Substitutions in a two-helix minibinder against a SLATT domain-containing protein

The most distinctive feature of the site is W51 of the target, a large aromatic side chain available to a binder at the end of a long helix. Around it, the target offers a mostly greasy surface. L39, F36, I35 and A32 run back along the same helix, with two glycines, G43 and G47, leaving room between side chains. Beyond W51, the chain turns at Y54 and enters a second helix carrying I57, V60 and L61. Polar and charged groups lie among and around these residues: S40 near the middle, E56 beside the turn, and R29 and R141 further out.

The target was a SLATT domain-containing protein from Burkholderiales, and the sequence used may be one domain of it.

Target sequence: MKALLWRAMLDSDFNSRYWRCITEKYSNRDFALKIFLALSASGAVAGWSVWSNYPEIWKVLSGAAAVASIASPLLAFSKKAEVAAAHAGLWANLRVRCADLWAVFQSKGETESLQREHARLRKIFADLEEKEPRLKIAQDRGLARECQQEVLRAKRLAKEG

The binder was a 63-residue minibinder made of two helices joined by a short loop. In the starting model, helix 2 supplied most of the contacts with the greasy surface, through F45, I46, H49, L52, H53, L56, F59 and I60. Helix 1 reached the turn and the second target helix through V29, I32, L33 and K36, while D4 near its start paired with the target's R141.

Starting design: SDDDESYDEARERARRAVGRLMLKFLRAVIRILREKGASEGEAAFITGHVILHLALIHFILFN

Every structure and every effect described below was computed, the effects from interface scores, and none was tested by experiment. Whether any of these designs binds is unknown. Each trial was compared with the template, meaning the best-scoring design up to that point, and a substitution was carried forward only when it displaced that template.

Trial 1. The substitutions were H53S/L56W, both on helix 2 of the binder. In the template, H53 lay against F36, L39 and L61 of the target and hydrogen bonded to S40, while L56 filled a space lined by A32, I35 and F36. The pair scored far below the template, which was kept. The model no longer placed the binder with any certainty, so no new contacts can be read from it. One possible reason is size, since tryptophan is much bulkier than the leucine it replaced, but the two changes were not separated.

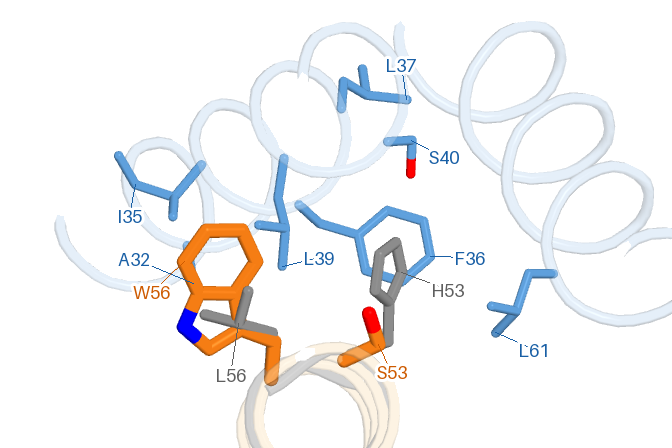
Close-up of H53S/L56W, with the variant laid onto the earlier design's pose, the old side chains in gray, the new ones in orange and target residues A32, I35, F36, L37, L39, S40 and L61 in blue. Each close-up shows one of several predicted models, with close polar atoms joined by dashes; the text goes by what most predictions agree on, which may be fewer bonds.

Trial 2. The substitutions were A38L/H49W. A38 sat in the loop of the binder, against the target's Y54, and H49 on helix 2 touched L39 and W51. Together they were predicted to be strongly damaging, and the template stood. The binding pose was lost in the model. Both new side chains are larger than the old ones, and crowding is a plausible cause, though neither change can be singled out.

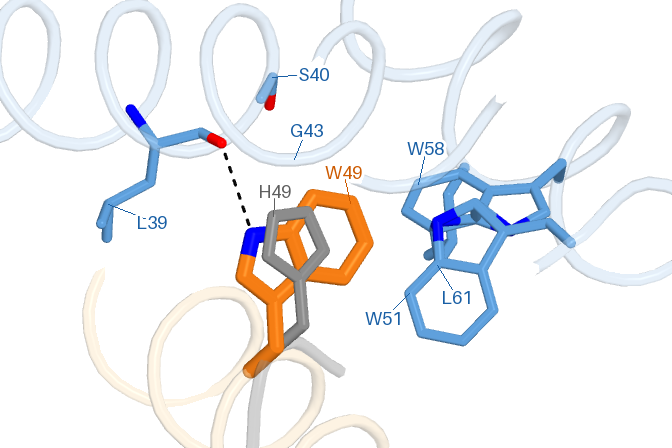
Close-up of H49W, with target residues L39, S40, G43, W51, W58 and L61 drawn.

Trial 3. The substitutions were H53F/I57Y, again on helix 2. H53 made the contacts described in trial 1, including its hydrogen bond to the target's S40, and I57 lay against F36. Predicted affinity was lower, and the template was unchanged. The model gave no reliable placement for either new side chain. Phenylalanine cannot form the side-chain hydrogen bond that H53 made to S40, which may have contributed, but I57Y changed at the same time.

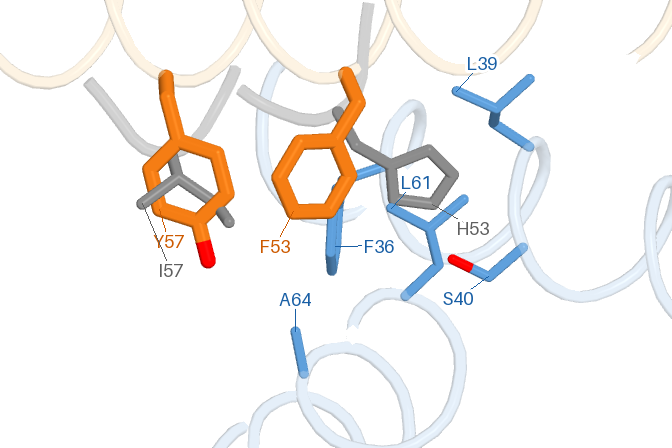
Close-up of H53F/I57Y, with target residues F36, L39, S40, L61 and A64 drawn.

Trial 4. The substitution was I57A, made alone. I57, near the end of helix 2, rested on the target's F36. The calculation favored the change, and I57A was carried into the template. A57 kept only a marginal contact with F36. Elsewhere, K36 of the binder lost its hydrogen bond to the backbone of N53, and the binder's R11 came near the target's R29, a pairing of like charges. None of these shifts looks like a gain, so the contacts do not explain the result. At most, they suggest that F36 did not need a large partner from this position.

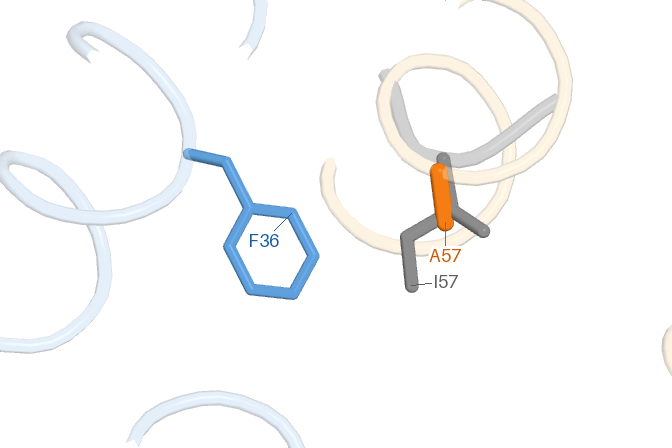
Close-up of I57A, with target residue F36 drawn.

Trial 5. The substitution was I32H, on helix 1, where I32 lay against the target's I57. It scored level with the template and was not carried forward. H32 kept the contact with I57 and added one with E56, while K36 gave up its salt bridge with that same E56. L33 also gained contact with I57, and F45 with V50. A polar histidine suits a spot beside an acidic residue, and the loss of the salt bridge may have offset that benefit.

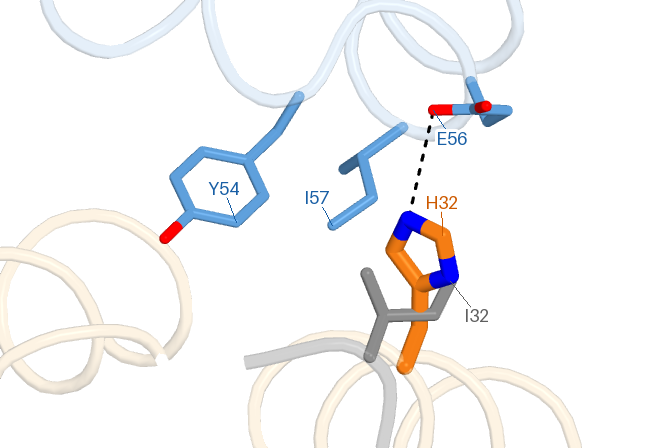
Close-up of I32H, with target residues Y54, E56 and I57 drawn.

Trial 6. The substitution was F59Y, near the end of helix 2, where F59 covered N28 and A32 of the target. It was predicted to be tolerated, with no clear change in score, and the template stayed as it was. Y59 touched the same two residues. K36 regained a hydrogen bond to the backbone of N53, while D4 lost its salt bridge with R141. Because tyrosine keeps the aromatic ring of phenylalanine, similar contact at this position is unsurprising.

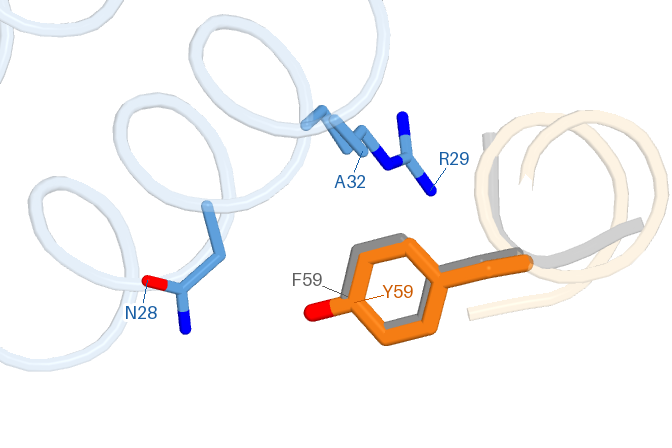
Close-up of F59Y, with target residues N28, R29 and A32 drawn.

Trial 7. The substitution was I46R, on helix 2. I46 occupied the middle of a cluster formed by V50, W51, Y54 and I57 of the target. The calculation disfavored the change heavily, and I46 was retained. No dependable pose remained from which to describe the arginine's surroundings. The likely reason is charge, because arginine is poorly suited to a largely hydrophobic cluster.

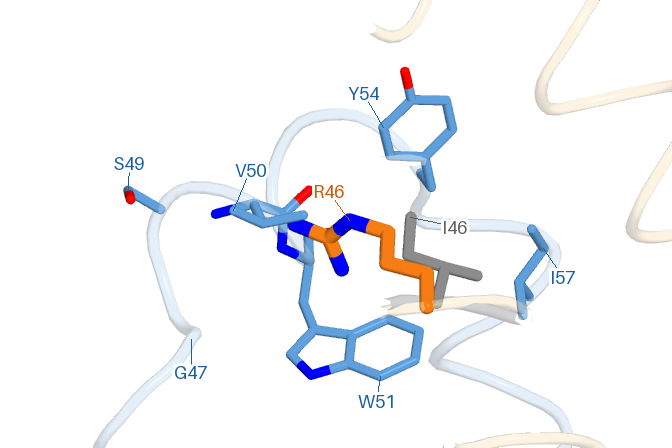
Close-up of I46R, with the variant laid onto the earlier design's pose and target residues G47, S49, V50, W51, Y54 and I57 drawn.

Trial 8. The substitution was E5N, near the start of helix 1, where E5 made only a slight contact with the target's R141. The score was essentially unchanged, and E5 stayed in the template. N5 had no lasting contact with the target. The change removed a negative charge near an arginine, but the original contact was so slight that little was probably at stake.

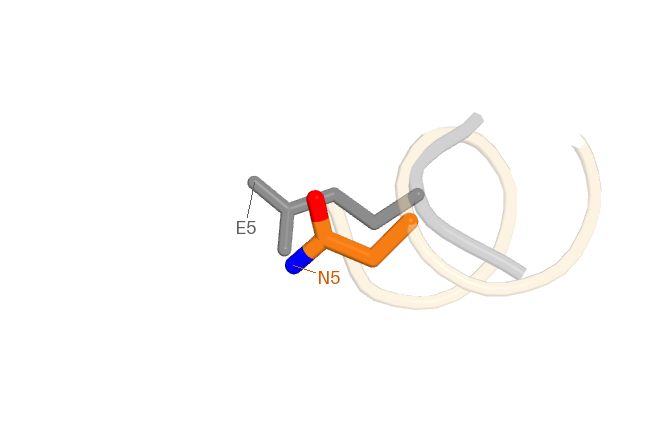
Close-up of E5N, with the old binder laid onto the new pose and no target residue close enough to be drawn.

Trial 9. The substitution was L52Y, on helix 2, where L52 sat against the target's L39. The variant scored far below the template, which was kept. The modelled interface was no longer well defined. Tyrosine is larger and more polar than leucine, and either property could have made it a poor partner for L39.

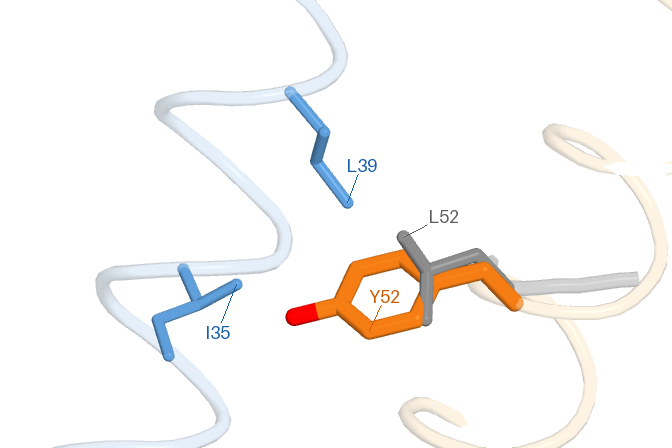
Close-up of L52Y, with the variant laid onto the earlier design's pose and target residues I35 and L39 drawn.

Trial 10. The substitution was L33V, on helix 1, where L33 lay against the target's Y54. Predicted affinity was about equal to that of the template, and L33 was retained. V33 still met Y54. K36 gained a hydrogen bond to the backbone of N53, whereas E42 lost its hydrogen bond to Y54 and I46 its contact with I57. Valine is smaller than leucine but equally nonpolar, which may be why the exchange made so little difference.

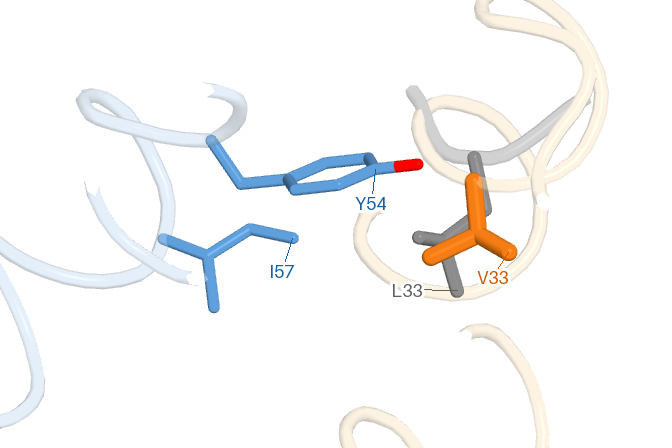
Close-up of L33V, with target residues Y54 and I57 drawn.

Trial 11. The substitution was F45Y, early in helix 2, where F45 rested on G47 and W51 of the target. It was predicted to be advantageous, and Y45 joined A57 in the template. Y45 lay against V50 and W51 and formed a hydrogen bond with W51, although the contact with G47 was gone. Tyrosine keeps the aromatic ring and adds a hydroxyl group, so the new hydrogen bond is a reasonable explanation for the gain.

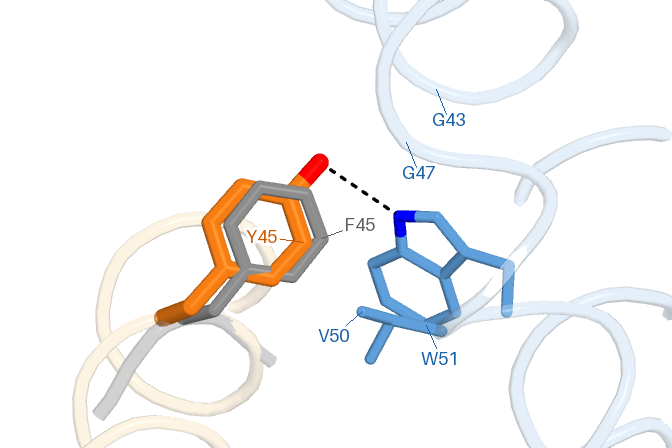
Close-up of F45Y, with target residues G43, G47, V50 and W51 drawn.

Trial 12. The substitutions were Y45K/A57V, both on helix 2. Y45 held V50 and W51 and was hydrogen bonded to W51, while A57 lay near F36. The pair scored far below the template, so Y45 and A57 both remained. The model did not settle on a trustworthy pose. Lysine brings a charge and no aromatic ring to a site beside a tryptophan, which may have hurt, but A57V was not tested apart from it.

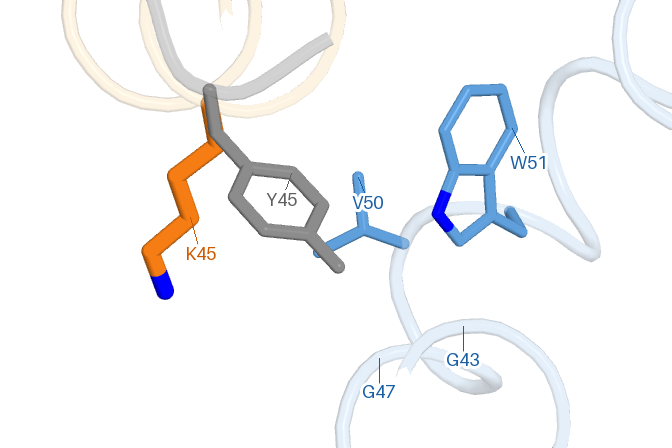
Close-up of Y45K, with the variant laid onto the earlier design's pose and target residues G43, G47, V50 and W51 drawn.

Trial 13. The substitution was L56Y, this time with no companion. L56 occupied the space between A32, I35 and F36 of the target. The change was predicted to be severely damaging, and L56 was kept. Its contacts could not be assigned with confidence. The surroundings are entirely nonpolar, so the added bulk and hydroxyl group of tyrosine were probably unwelcome there.

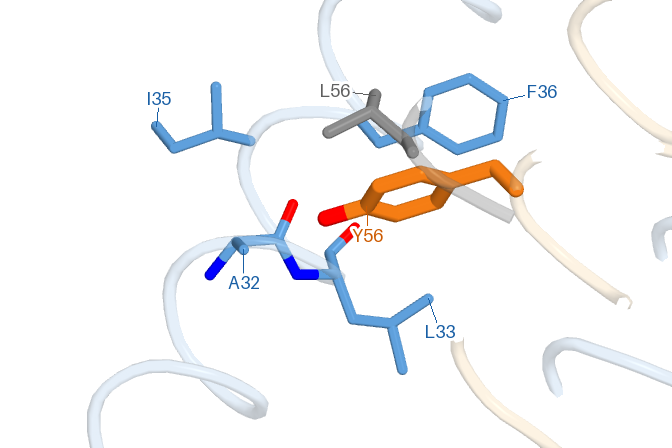
Close-up of L56Y, with target residues A32, L33, I35 and F36 drawn.

Trial 14. The substitutions were D4Y/A38G. D4, near the start of helix 1, formed a salt bridge with the target's R141, and A38 in the loop touched Y54 lightly. The calculation placed the pair far below the template, which did not change. The predicted complex lost its definite arrangement. Tyrosine lacks the negative charge that D4 offered to R141, a possible factor, but the glycine in the loop may equally have been responsible.

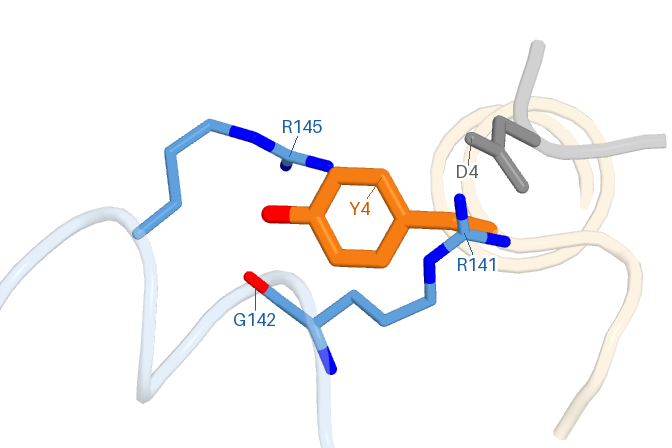
Close-up of D4Y, with the variant laid onto the earlier design's pose and target residues R141, G142 and R145 drawn.

Trial 15. The substitution was M22L, on helix 1, at a position with no lasting contact with the target. It scored below the template and was not adopted. L22 did not reach the target either, while H49 gained a hydrogen bond to the backbone of the target's L39. The contacts therefore do not account for the lower score.

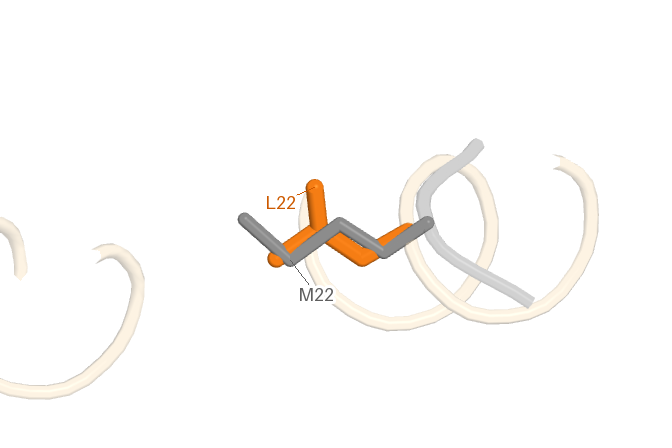
Close-up of M22L, with no target residue close enough to be drawn.

Trial 16. The substitutions were Y7F/A38I. Y7 on helix 1 made no lasting contact with the target, and A38 lightly touched Y54. Predicted affinity was much lower, and both original residues were kept. The placement of the binder became uncertain. Isoleucine is considerably larger than alanine and may have crowded the loop against Y54, although Y7F cannot be excluded as the cause.

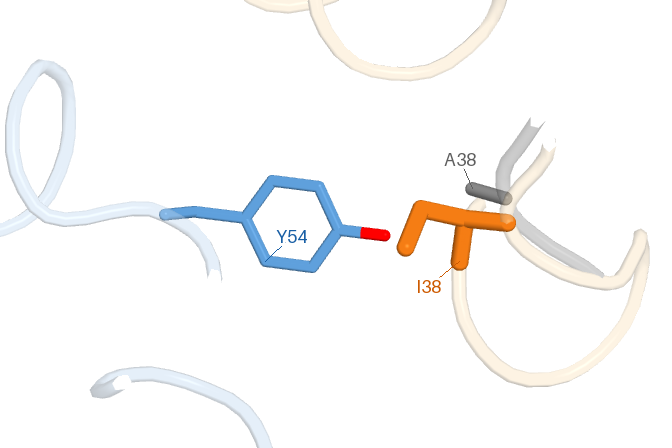
Close-up of A38I, with the variant laid onto the earlier design's pose and target residue Y54 drawn.

Trial 17. The substitution was V50I, on helix 2, where V50 had slight contacts with W51, I57 and L61 of the target. Despite the close similarity of the two side chains, the variant scored far below the template, and V50 remained. I50 kept only a slight contact with I57. Around it, L33 gained contact with I57, and Y45 with G47. These small shifts do not explain so large a drop.

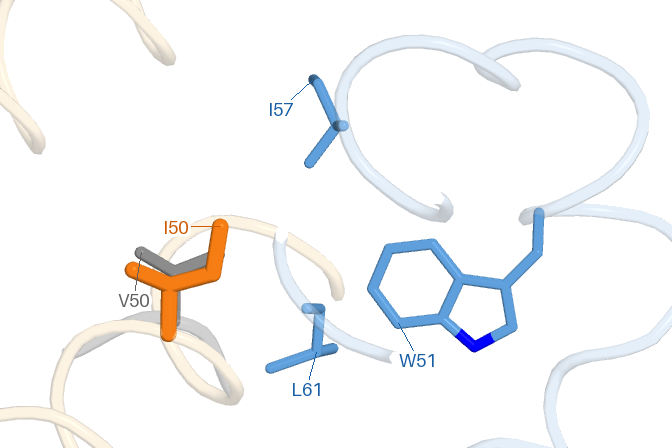
Close-up of V50I, with target residues W51, I57 and L61 drawn.

Trial 18. The substitutions were M22L/I32H, both on helix 1 and both already tried singly. M22 had no lasting contact with the target, and I32 lay against I57. Together they scored above the template, and both were carried forward. L22 still did not reach the target, while H32 met E56 and I57. L33 gained contact with I57 and E42 with V50, and K36 lost its salt bridge with E56. Histidine's polarity suits the neighborhood of E56, but I32H alone had been neutral in an earlier template and M22L alone unfavorable in this one. The gain therefore belongs to the pair, and the contacts do not show why.

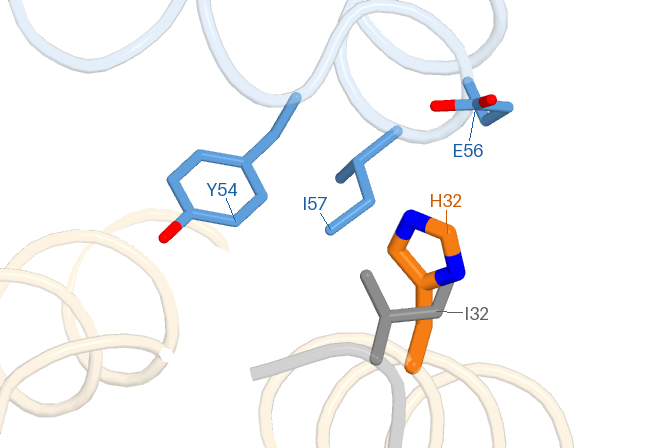
Close-up of I32H, with target residues Y54, E56 and I57 drawn.

Trial 19. The substitutions were H49Q/F59I, both on helix 2. H49 touched L39 and W51 of the target, and F59 covered N28 and A32. The calculation favored the pair, and both entered the template. Q49 kept W51 but not L39, and I59 kept A32 but not N28. I46 regained contact with I57, while H53 no longer lay against S40, though it stayed hydrogen bonded to it. Isoleucine is a natural nonpolar partner for A32, but the improvement cannot be divided between the two changes.

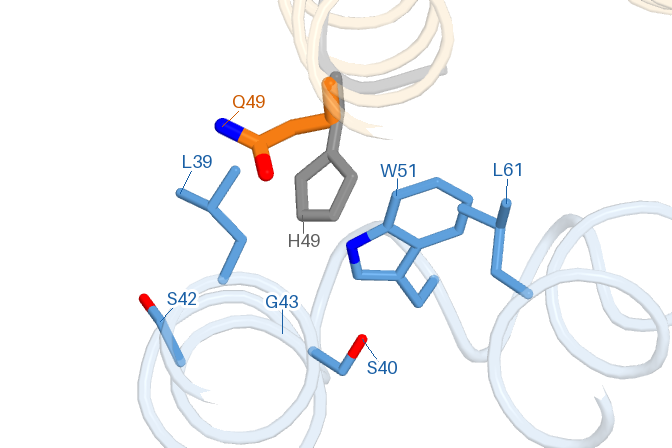
Close-up of H49Q, with target residues L39, S40, S42, G43, W51 and L61 drawn.

The template left by trial 19 was the best design overall and scored far above the starting one. It carried M22L, I32H, F45Y, H49Q, I57A and F59I.

Final design: SDDDESYDEARERARRAVGRLLLKFLRAVIRHLREKGASEGEAAYITGQVILHLALAHIILFN

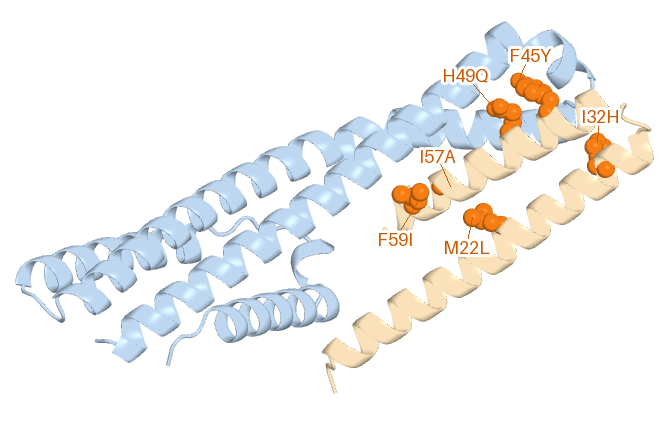
The whole final complex, with the target in pale blue, the binder in pale orange and the side chains that differ from the start shown as orange spheres.

Taken together, the predictions favor a binder whose second helix presents a closely fitted, mainly nonpolar face to this target. Position 46 needs a hydrophobic side chain among V50, W51, Y54 and I57, and a charge there is to be avoided. Positions 52 and 56 favor leucine, against L39 and against A32, I35 and F36 respectively, and tyrosine was strongly disfavored at both. Position 50 favors valine, and even isoleucine was costly there, for reasons the contacts do not reveal.

Beside W51, position 45 is best served by an aromatic residue that can also hydrogen bond, and tyrosine met both needs. Position 57, facing F36, favors a small alanine. Larger residues did worse there, although tyrosine and valine were tried only alongside other changes. Histidine at position 53 combines nonpolar contacts with a hydrogen bond to S40. Both of its replacements scored lower, but each had a partner. Glutamine at 49 and isoleucine at 59 are supported only as a pair.

Helix 1 appears more forgiving. Leucine and valine served equally at position 33 against Y54, and position 5 tolerated the loss of its charge. Histidine at 32 can meet E56 and I57, but its benefit appeared only together with leucine at 22. An acid at position 4 is a sensible match for R141, though its value was never isolated. In the loop, alanine at 38 is the cautious choice near Y54, since leucine, glycine and isoleucine all appeared in combinations that scored far lower. One weakness remains untested: R11 of the final binder lies near the target's R29, where two positive charges would be expected to repel.